The target was a general stress protein from Bacillaceae.

Target sequence: MKMESINELTSQEDWQNVWKRSMDSPILVYKHSTSCLISARAFKQLKTFQKSGEDEIDCYMVKVIENRRVSNEIAKDTNISHKSPQILLIDKQQVVWNTSHWKITEKRIRKEVR

Starting minibinder sequence: SLALRRKARNYIKHLRTLIKEAKKESGGNKEVEKLLREIRKLIRELKKDPSLLKKIAKKADKIVDKVQDVIDNQ

Predicted complex (target, then binder):
């Protein structure tokens, strides 16, 4: 089954549910800043990764300005300092890889998910 | 407009951060340094004329892709 969409986290409950889900399978969490050209570039890279459908991993995003409390809770729970844009690969409630800004590329995401 | 000038300034700041990080990661790679010089030229153009933001961002995005490829393959 292909995952062709990125589910938005808009509440702390949404985040806690996927944080718990990471105990069952790895997840990607992407922090997005609306109206930022660097975030637009990063988001395009993530969408290209997701669209290929070659890797089955659940992808989530949070809009860091609109949902600041969720973004802050992610940083607290993961112990990874906030950056925007930022992507986190989480497995069993541990961040196994993260990167930010211009380093968020389809190639790097695929390398780490594989 | 004021909003456009603010967006251009923020984008320039981001490109300067990108240049700093790429220099550190590349370890003096000459191809990366050449590409970063191209980004600096775009920064100068954008400072002179913020209305070019979309055009310059499109050009910079392609150069950033090349920088990323070189760093990933070194």
């Amino acid at each position: 089954m292909k995952m062709e969409s990125i589910n938005e986290l808009t509440s702390q409950e949404d985040w806690q549910n996927v944080w718990k889900r990471s105990m069952d399978s790895p997840i990607l969490v992407y922090k997005h800043s609306t109206s930022c050209l660097i975030s637009a570039r990063a988001f395009k890279q993530l969408k290209t990764f997701q669209k290929s459908g070659e890797d089955e991993i659940d992808c989530y995003m949070v809009k860091v300005i609109e949902n600041r409390r969720v973004s802050n809770e992610i940083a607290k729970d993961t112990n990874i300092s906030h950056k925007s844009p930022q992507i986190l690969l989480i497995d069993k409630q541990q961040v196994v890889w993260n990167t930010s800004h211009w380093k968020i590329t389809e190639k790097r995401i695929r390398k780490e998910v594989r | 407009s004021l909003a456009l000038r603010r967006k251009a300034r923020n984008y320039i700041k981001h490109l300067r951060t990108l240049i700093k990080e790429a220099k550190k990661e590349s370890g003096g790679n000459k191809e990366v340094e050449k590409l970063l010089r191209e980004i600096r030229k775009l920064i100068r153009e954008l400072k002179k004329d913020p209305s070019l933001l979309k055009k310059i961002a499109k050009k910079a995005d392609k150069i950033v892709d090349k920088v990323q490829d070189v760093i990933d393959n070194q």

All structures and effects on binding described here were computed, and none has been tested by experiment.

With D61N, the first trial, predicted binding held steady. Asp61, in the binder's third helix, had rested against target Arg41 and formed a salt bridge with it. The similarly sized but neutral asparagine only grazed target Leu37, Arg41 and Trp102, which suggested that this charge pair contributed little. The starting design remained the current lead.

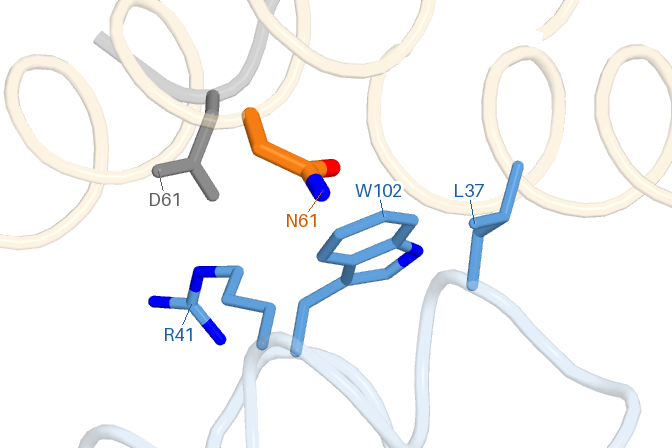
D61N beside target Leu37, Arg41 and Trp102, with the old side chain in gray, the new one in orange and target residues in blue. Throughout, dashed lines are the polar contacts of just the one model drawn; only those that persist from model to model count as bonds in the text.

The predicted outcome of L18M/Q68K for engagement of the target was a loss. Leu18, in the binder's first helix, had lain against target Trp102, and Gln68, in the third, against target Trp102 and Thr105. The variant could not be docked with confidence and was discarded. Lysine may have been unwelcome near target Lys103 and Arg108, but its effect could not be separated from that of the methionine.

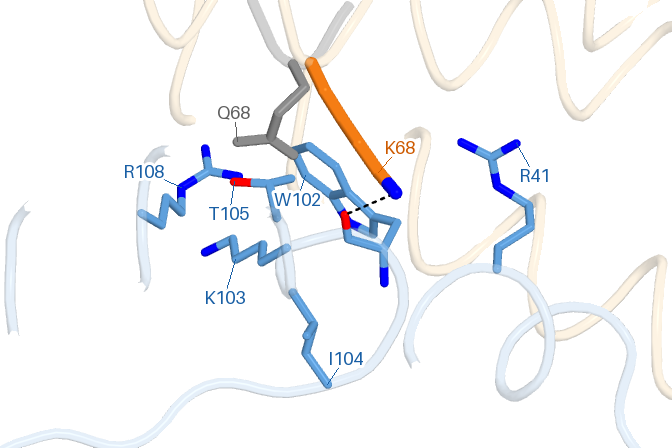
Q68K with target Trp102, Lys103, Thr105 and Arg108.

For L18Q/D65N, predicted binding was down, and the pair was dropped. One substitution put a polar amide where binder Leu18 had met target Trp102; the other removed the charge with which Asp65, in the binder's third helix, had paired with target Arg41. Either could have been responsible, and no reliable bound structure emerged to distinguish them.

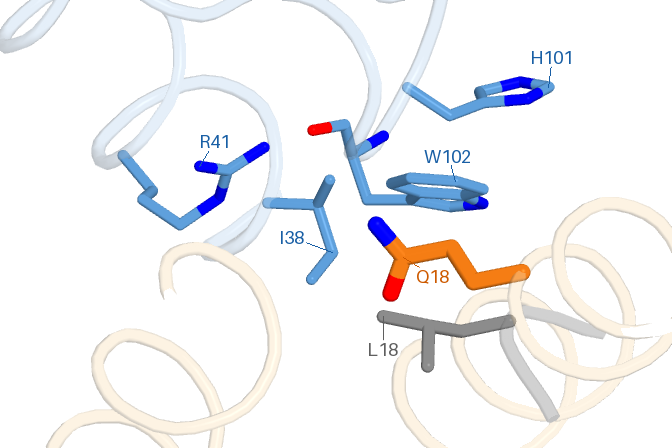
L18Q with target Ile38, Arg41, His101 and Trp102.

The H14E/Q68V variant far outperformed the current lead in predicted binding and replaced it. In the binder's first helix, Glu14 touched target Ile38 as histidine had, while Val68 kept glutamine's contacts with target Trp102 and Thr105. The salt bridge from binder Asp61 to target Arg41 disappeared, again suggesting that it was dispensable. A compact, nonpolar valine plausibly suited the tryptophan ring better than an amide, but the contacts alone did not explain the gain, and neither substitution could be credited individually.

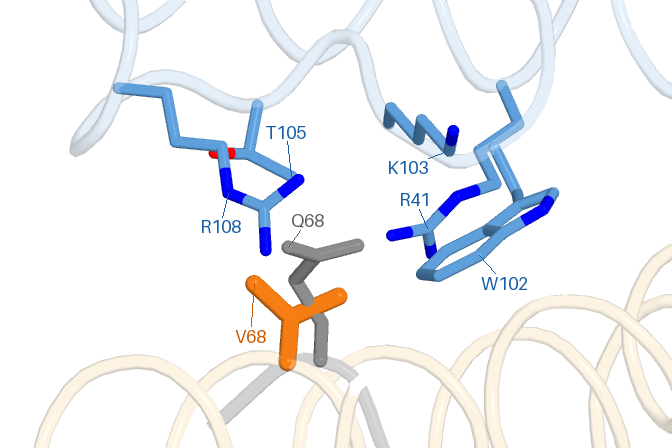
Q68V with target Trp102, Lys103, Thr105 and Arg108.

V64M in the binder's third helix was expected to raise affinity for the target, and it was carried forward. Valine had reached only target Arg41, whereas the longer, flexible methionine also met Ile38 and Trp102, probably filling nonpolar space between the target's helix and its tryptophan-bearing loop. Nearby, binder Asp65 gained a hydrogen bond to target Gln45, binder Val67 met target Trp102, and binder Val68 reached target Arg108.

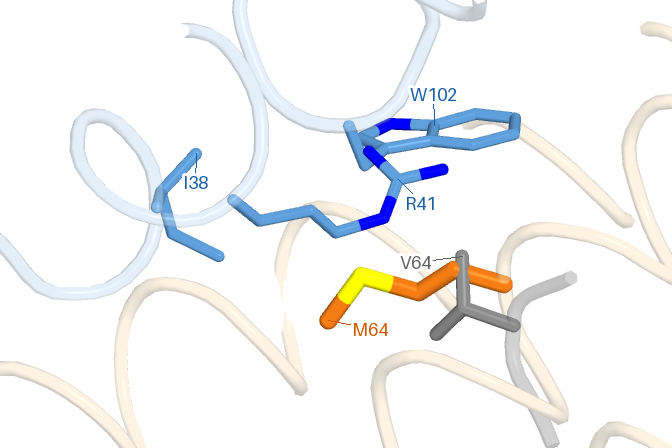
V64M with target Ile38, Arg41 and Trp102.

Grafting A22E onto the current lead greatly loosened its modeled grip on the target, so alanine was retained. Ala22, in the binder's first helix, had sat against target Trp102. Glutamate instead formed a salt bridge with target Lys103, and binder Leu18 and Ile39 found new contacts with target His101 and Trp102, respectively. However, binder Glu21 lost both its hydrogen bond and its packing with Trp102, and binder Tyr11 left target Ile38. The new charge pair apparently could not compensate for the disturbed fit around the tryptophan.

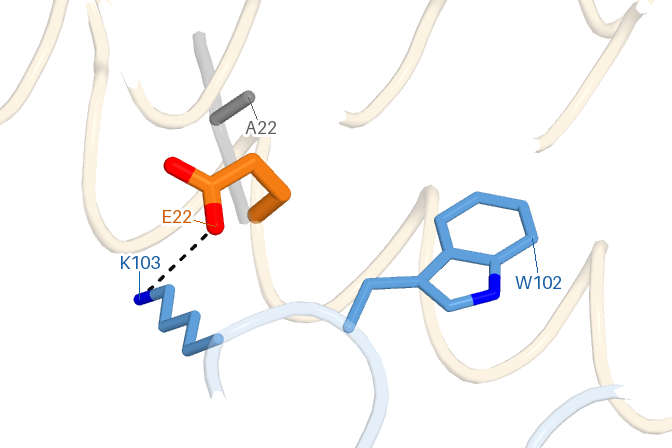
A22E with target Trp102 and Lys103.

With E25R, predicted binding weakened sharply, and the substitution was rejected. Glu25, in the binder's first helix, had formed a salt bridge with target Lys103. Reversing its charge left the binding mode uncertain, plausibly because an attraction to that lysine had become a repulsion.

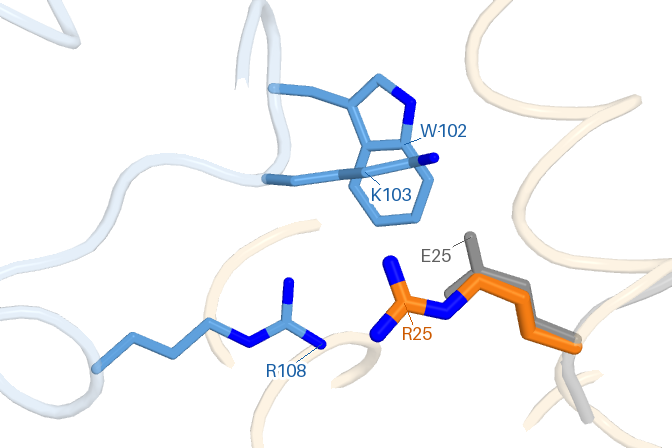
E25R with target Trp102, Lys103 and Arg108, the variant being overlaid on the earlier design's pose.

The computed outcome of Y11A for engagement of the target was a large loss, and tyrosine stayed. From the binder's first helix, Tyr11 had covered target Leu37 and Ile38; alanine only brushed Leu37. Binder Leu53, Asp61 and Met64 also lost contact with target Leu37, Arg41 and Ile38, respectively. Binder Glu14 gained contacts with target Cys36 and Leu37, including a hydrogen bond to the latter's backbone, but these seemed a poor replacement for a large ring over a hydrophobic patch.

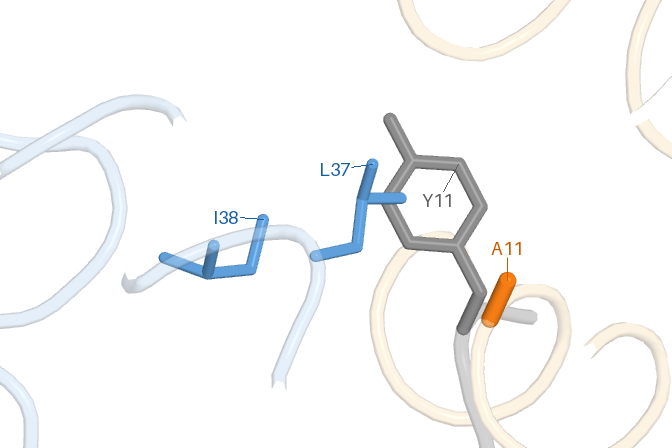
Y11A with target Leu37 and Ile38.

For E21M/D69Y, predicted binding was down steeply, and neither change was kept. Glu21, in the binder's first helix, had both lain against target Trp102 and hydrogen-bonded to it, while Asp69, in the third, had paired with target Lys107. Methionine is a poor hydrogen-bond partner, and tyrosine lacks the charge for a salt bridge. No trustworthy complex was obtained, and the loss could not be assigned to one position.

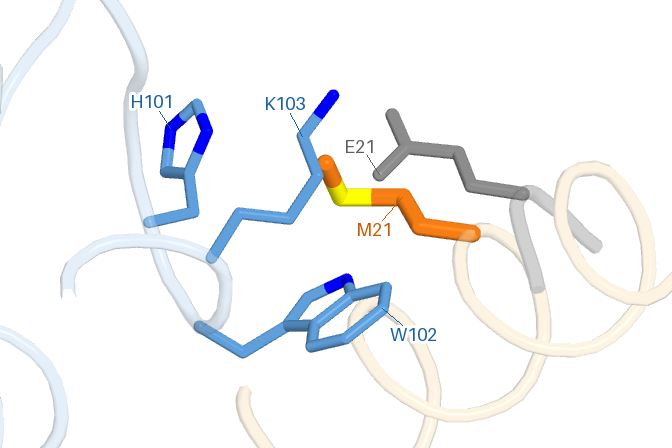
E21M with target His101, Trp102 and Lys103.

The A22W variant fell far short of the current lead in predicted binding and was set aside. The new tryptophan touched target Trp102, as alanine had, but the binder settled in a different position. Binder Glu14 gained a hydrogen bond to the backbone of target Ile38, and binder Asp61 regained its salt bridge with target Arg41. Meanwhile, binder Tyr11, Met64 and Asp65 parted from target Ile38, Trp102 and Gln45, respectively. The bulky ring probably could not be accommodated without displacing the rest of the interface.

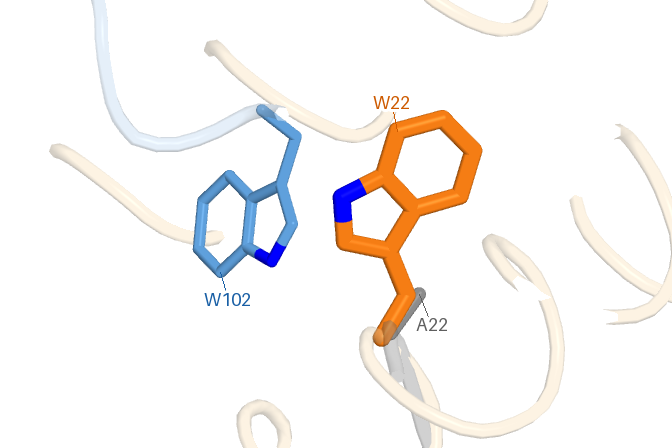
A22W with target Trp102, the old binder being overlaid on the new pose.

E25Q in the binder was expected to lower affinity for the target substantially, and it was not adopted. Glutamine preserved the length of glutamate but made only marginal contact with target Lys103 in place of the salt bridge. The hydrogen bond from binder Asp65 to target Gln45 was also lost. Taken with E25R, this indicated that the negative charge itself mattered at position 25.

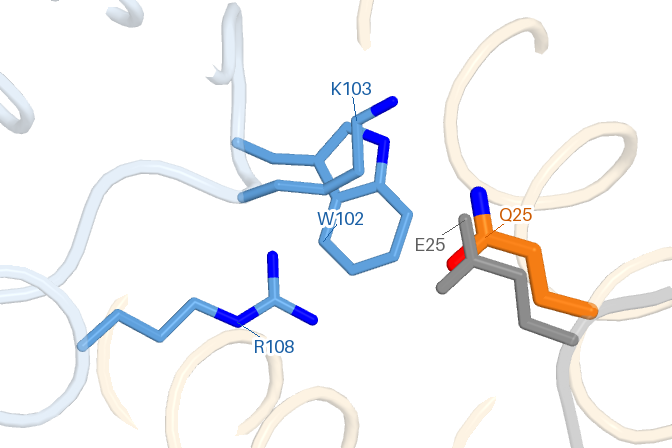
E25Q with target Trp102, Lys103 and Arg108.

Introducing E21D/A22V into the current lead markedly loosened its modeled grip on the target, and both substitutions were discarded. Each new residue still touched target Trp102, but the shorter Asp21 no longer hydrogen-bonded to it. Binder Tyr11 and Met64 left target Ile38, and binder Val67 left Trp102. In exchange, binder Glu14 hydrogen-bonded to the backbone of target Leu37 and Ile38, and binder Glu25 met Trp102. Reduced reach at position 21, added bulk at position 22, or both may have been responsible.

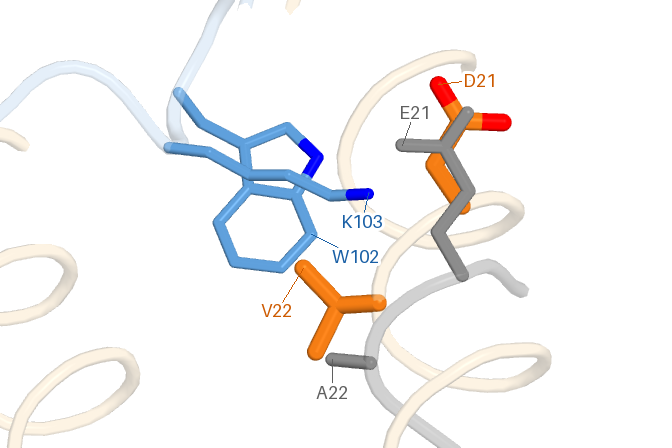
E21D/A22V with target Trp102 and Lys103.

With A22G/V68M, predicted binding weakened, leaving the current lead in place. Gly22 made little of alanine's contact with target Trp102. Met68 kept valine's contacts with target Trp102, Thr105 and Arg108 and added Lys103, while binder Asp61 gained a backbone hydrogen bond with target Arg41. Glycine removes a nonpolar methyl group and tends to destabilize helices, but the methionine could also have contributed to the decline.

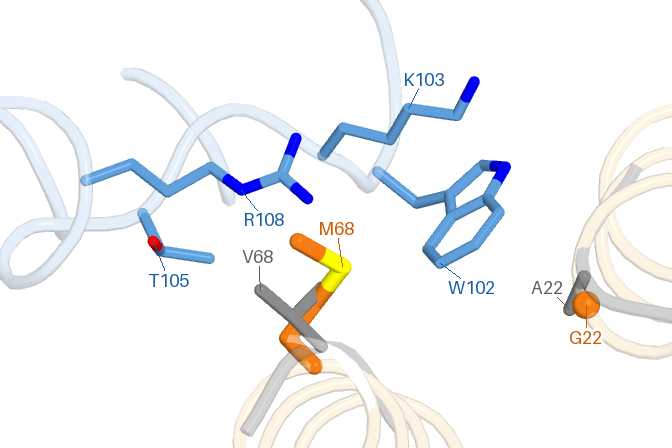
A22G/V68M with target Trp102, Lys103, Thr105 and Arg108.

The predicted outcome of E14L for engagement of the target was a large loss, so glutamate was retained. Leucine still touched target Ile38, and binder Leu18, Glu21 and Ile71 gained contacts with target Ile38, His101 and Trp102, respectively. However, binder Met64 came away from target Ile38 and Arg41, and binder Asp65 lost its hydrogen bond to target Gln45. Position 14 faced the start of a target helix, where exposed backbone amides often favor an acidic neighbor. The backbone hydrogen bonds made by Glu14 in some other variants supported that interpretation.

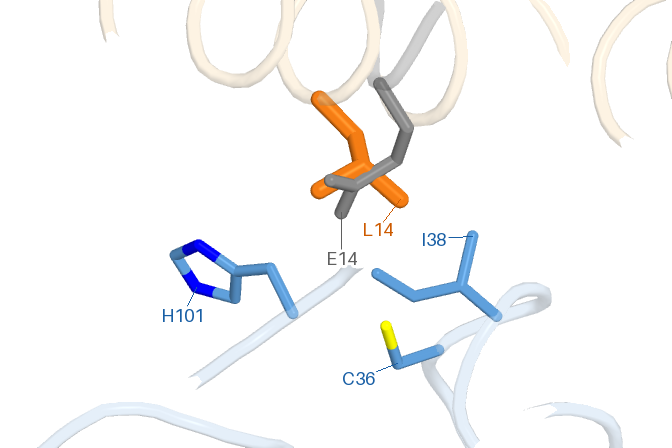
E14L with target Cys36, Ile38 and His101.

For V68Y, predicted binding was down sharply, and valine stayed. Tyrosine met target Trp102 and Lys103 but gave up Thr105 and Arg108. Binder Glu21 lost its hold on Trp102, and binder Tyr11 left target Ile38, while binder Leu15, Leu18 and Ala57 found contacts with target Trp102, His101 and Leu37, respectively. This rearrangement suggested that the ring was too large for the space valine had occupied.

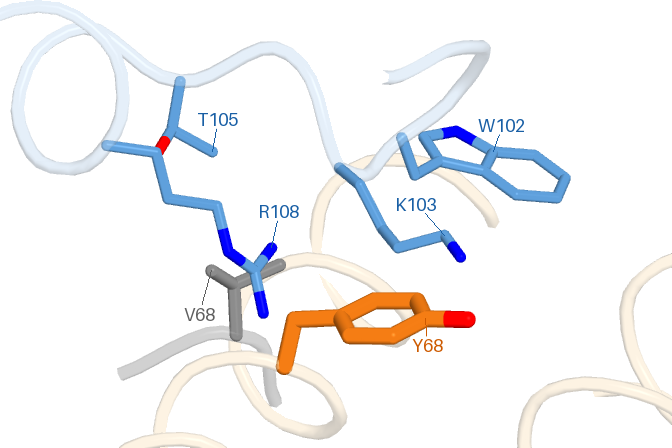
V68Y with target Trp102, Lys103, Thr105 and Arg108.

The A22L/D65E variant greatly underperformed the current lead in predicted binding and was dropped. Leucine added bulk where binder Ala22 had met target Trp102. Glutamate kept the charge of binder Asp65 but lengthened a side chain that had reached both target Arg41 and Gln45. The complex could not be modeled convincingly. Crowding at position 22 would fit the earlier trials, although a cost from Glu65 could not be excluded.

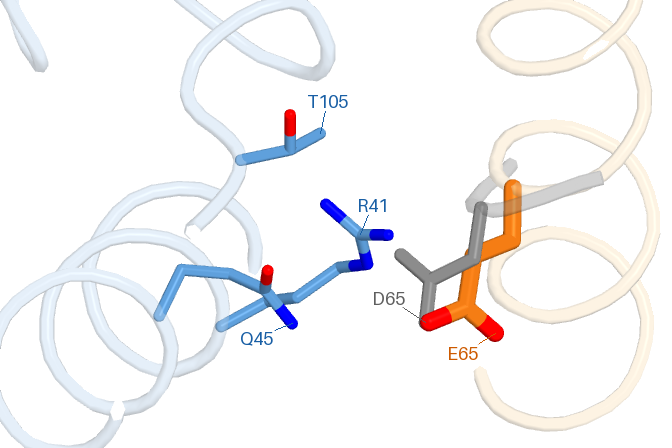
D65E with target Arg41, Gln45 and Thr105.

V68K in the binder was expected to lower affinity for the target greatly, and it was rejected. Valine had nestled against target Trp102, Thr105 and Arg108, whereas the lysine variant had no dependable bound arrangement. As suspected for L18M/Q68K, a long, positively charged side chain probably fitted poorly beside the tryptophan and its basic neighbors.

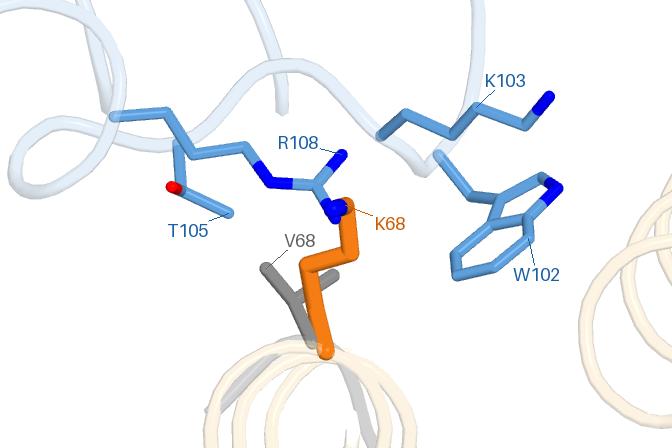
V68K with target Trp102, Lys103, Thr105 and Arg108, the variant being overlaid on the earlier design's pose.

Grafting D61E/V68D onto the current lead severely loosened its modeled grip on the target, and the pair was not kept. Glu61 rested against target Arg41 as aspartate had. Asp68 still touched target Trp102 and formed a salt bridge with Arg108, but lost Thr105. Binder Glu25 drew against target Lys103, while binder Tyr11 and Met64 left target Ile38 and binder Glu21 lost its packing with Trp102. Placing a charge against the tryptophan may have cost more than the salt bridge returned, though the two substitutions were not tested separately.

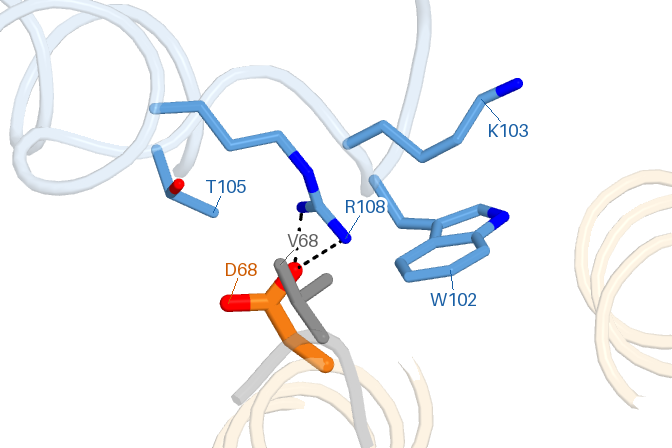
V68D with target Trp102, Lys103, Thr105 and Arg108.

With L18V, predicted binding improved, and the variant became the current lead. Valine preserved leucine's contact with target Trp102, and binder Asp61 gained a backbone hydrogen bond with target Arg41. A smaller nonpolar side chain may have let the helices settle more comfortably around the tryptophan, although the contacts did not fully explain the gain.

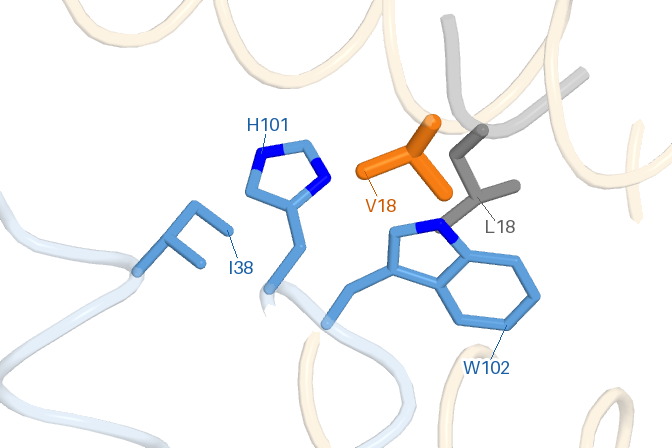
L18V with target Ile38, His101 and Trp102.

The best design overall carried H14E/L18V/V64M/Q68V. Its interface was modeled with confidence, and its predicted binding was far better than that of the starting design.

Final minibinder sequence: SLALRRKARNYIKELRTVIKEAKKESGGNKEVEKLLREIRKLIRELKKDPSLLKKIAKKADKIMDKVVDVIDNQ

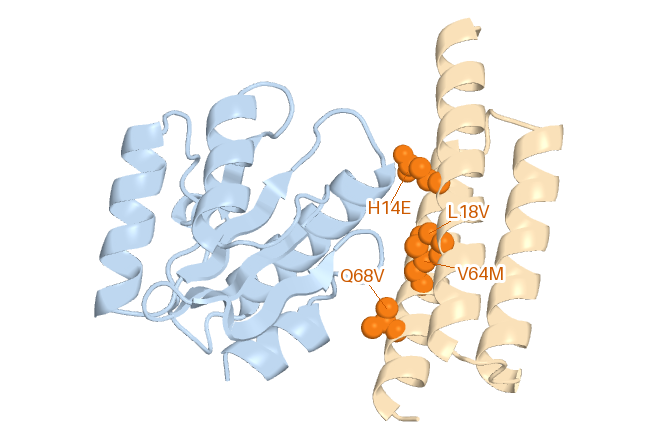
The whole final complex, with the target in pale blue, the binder in pale orange and side chains that differ from the start as orange spheres.

The predictions favored a binder that surrounded target Trp102 with compact nonpolar side chains: valine at positions 18 and 68 and alanine at 22, supported by Val67. Binder Glu21 added hydrogen bonds to target Trp102 and His101, although it was only ever changed alongside another residue. A longer, flexible methionine was preferred at binder position 64, where it linked target Trp102 to Ile38 and Arg41. At the start of the target helix, the models favored a large ring at binder position 11, covering target Leu37 together with binder Leu53, and glutamate over leucine at position 14.

Around this core, the predictions favored acidic residues facing the target's basic ones, most clearly binder Glu25 opposite target Lys103. Binder Asp65, Asp69 and Asp72 paired with target Arg41, Lys107 and Arg108, respectively, but their individual contributions were not isolated, and the charge on binder Asp61 appeared dispensable in the starting design. The changes to avoid, on these predictions, were truncating binder Tyr11, neutralizing or reversing the charge of binder Glu25, and placing bulky or charged side chains at positions 22 and 68, even when they offered a new salt bridge.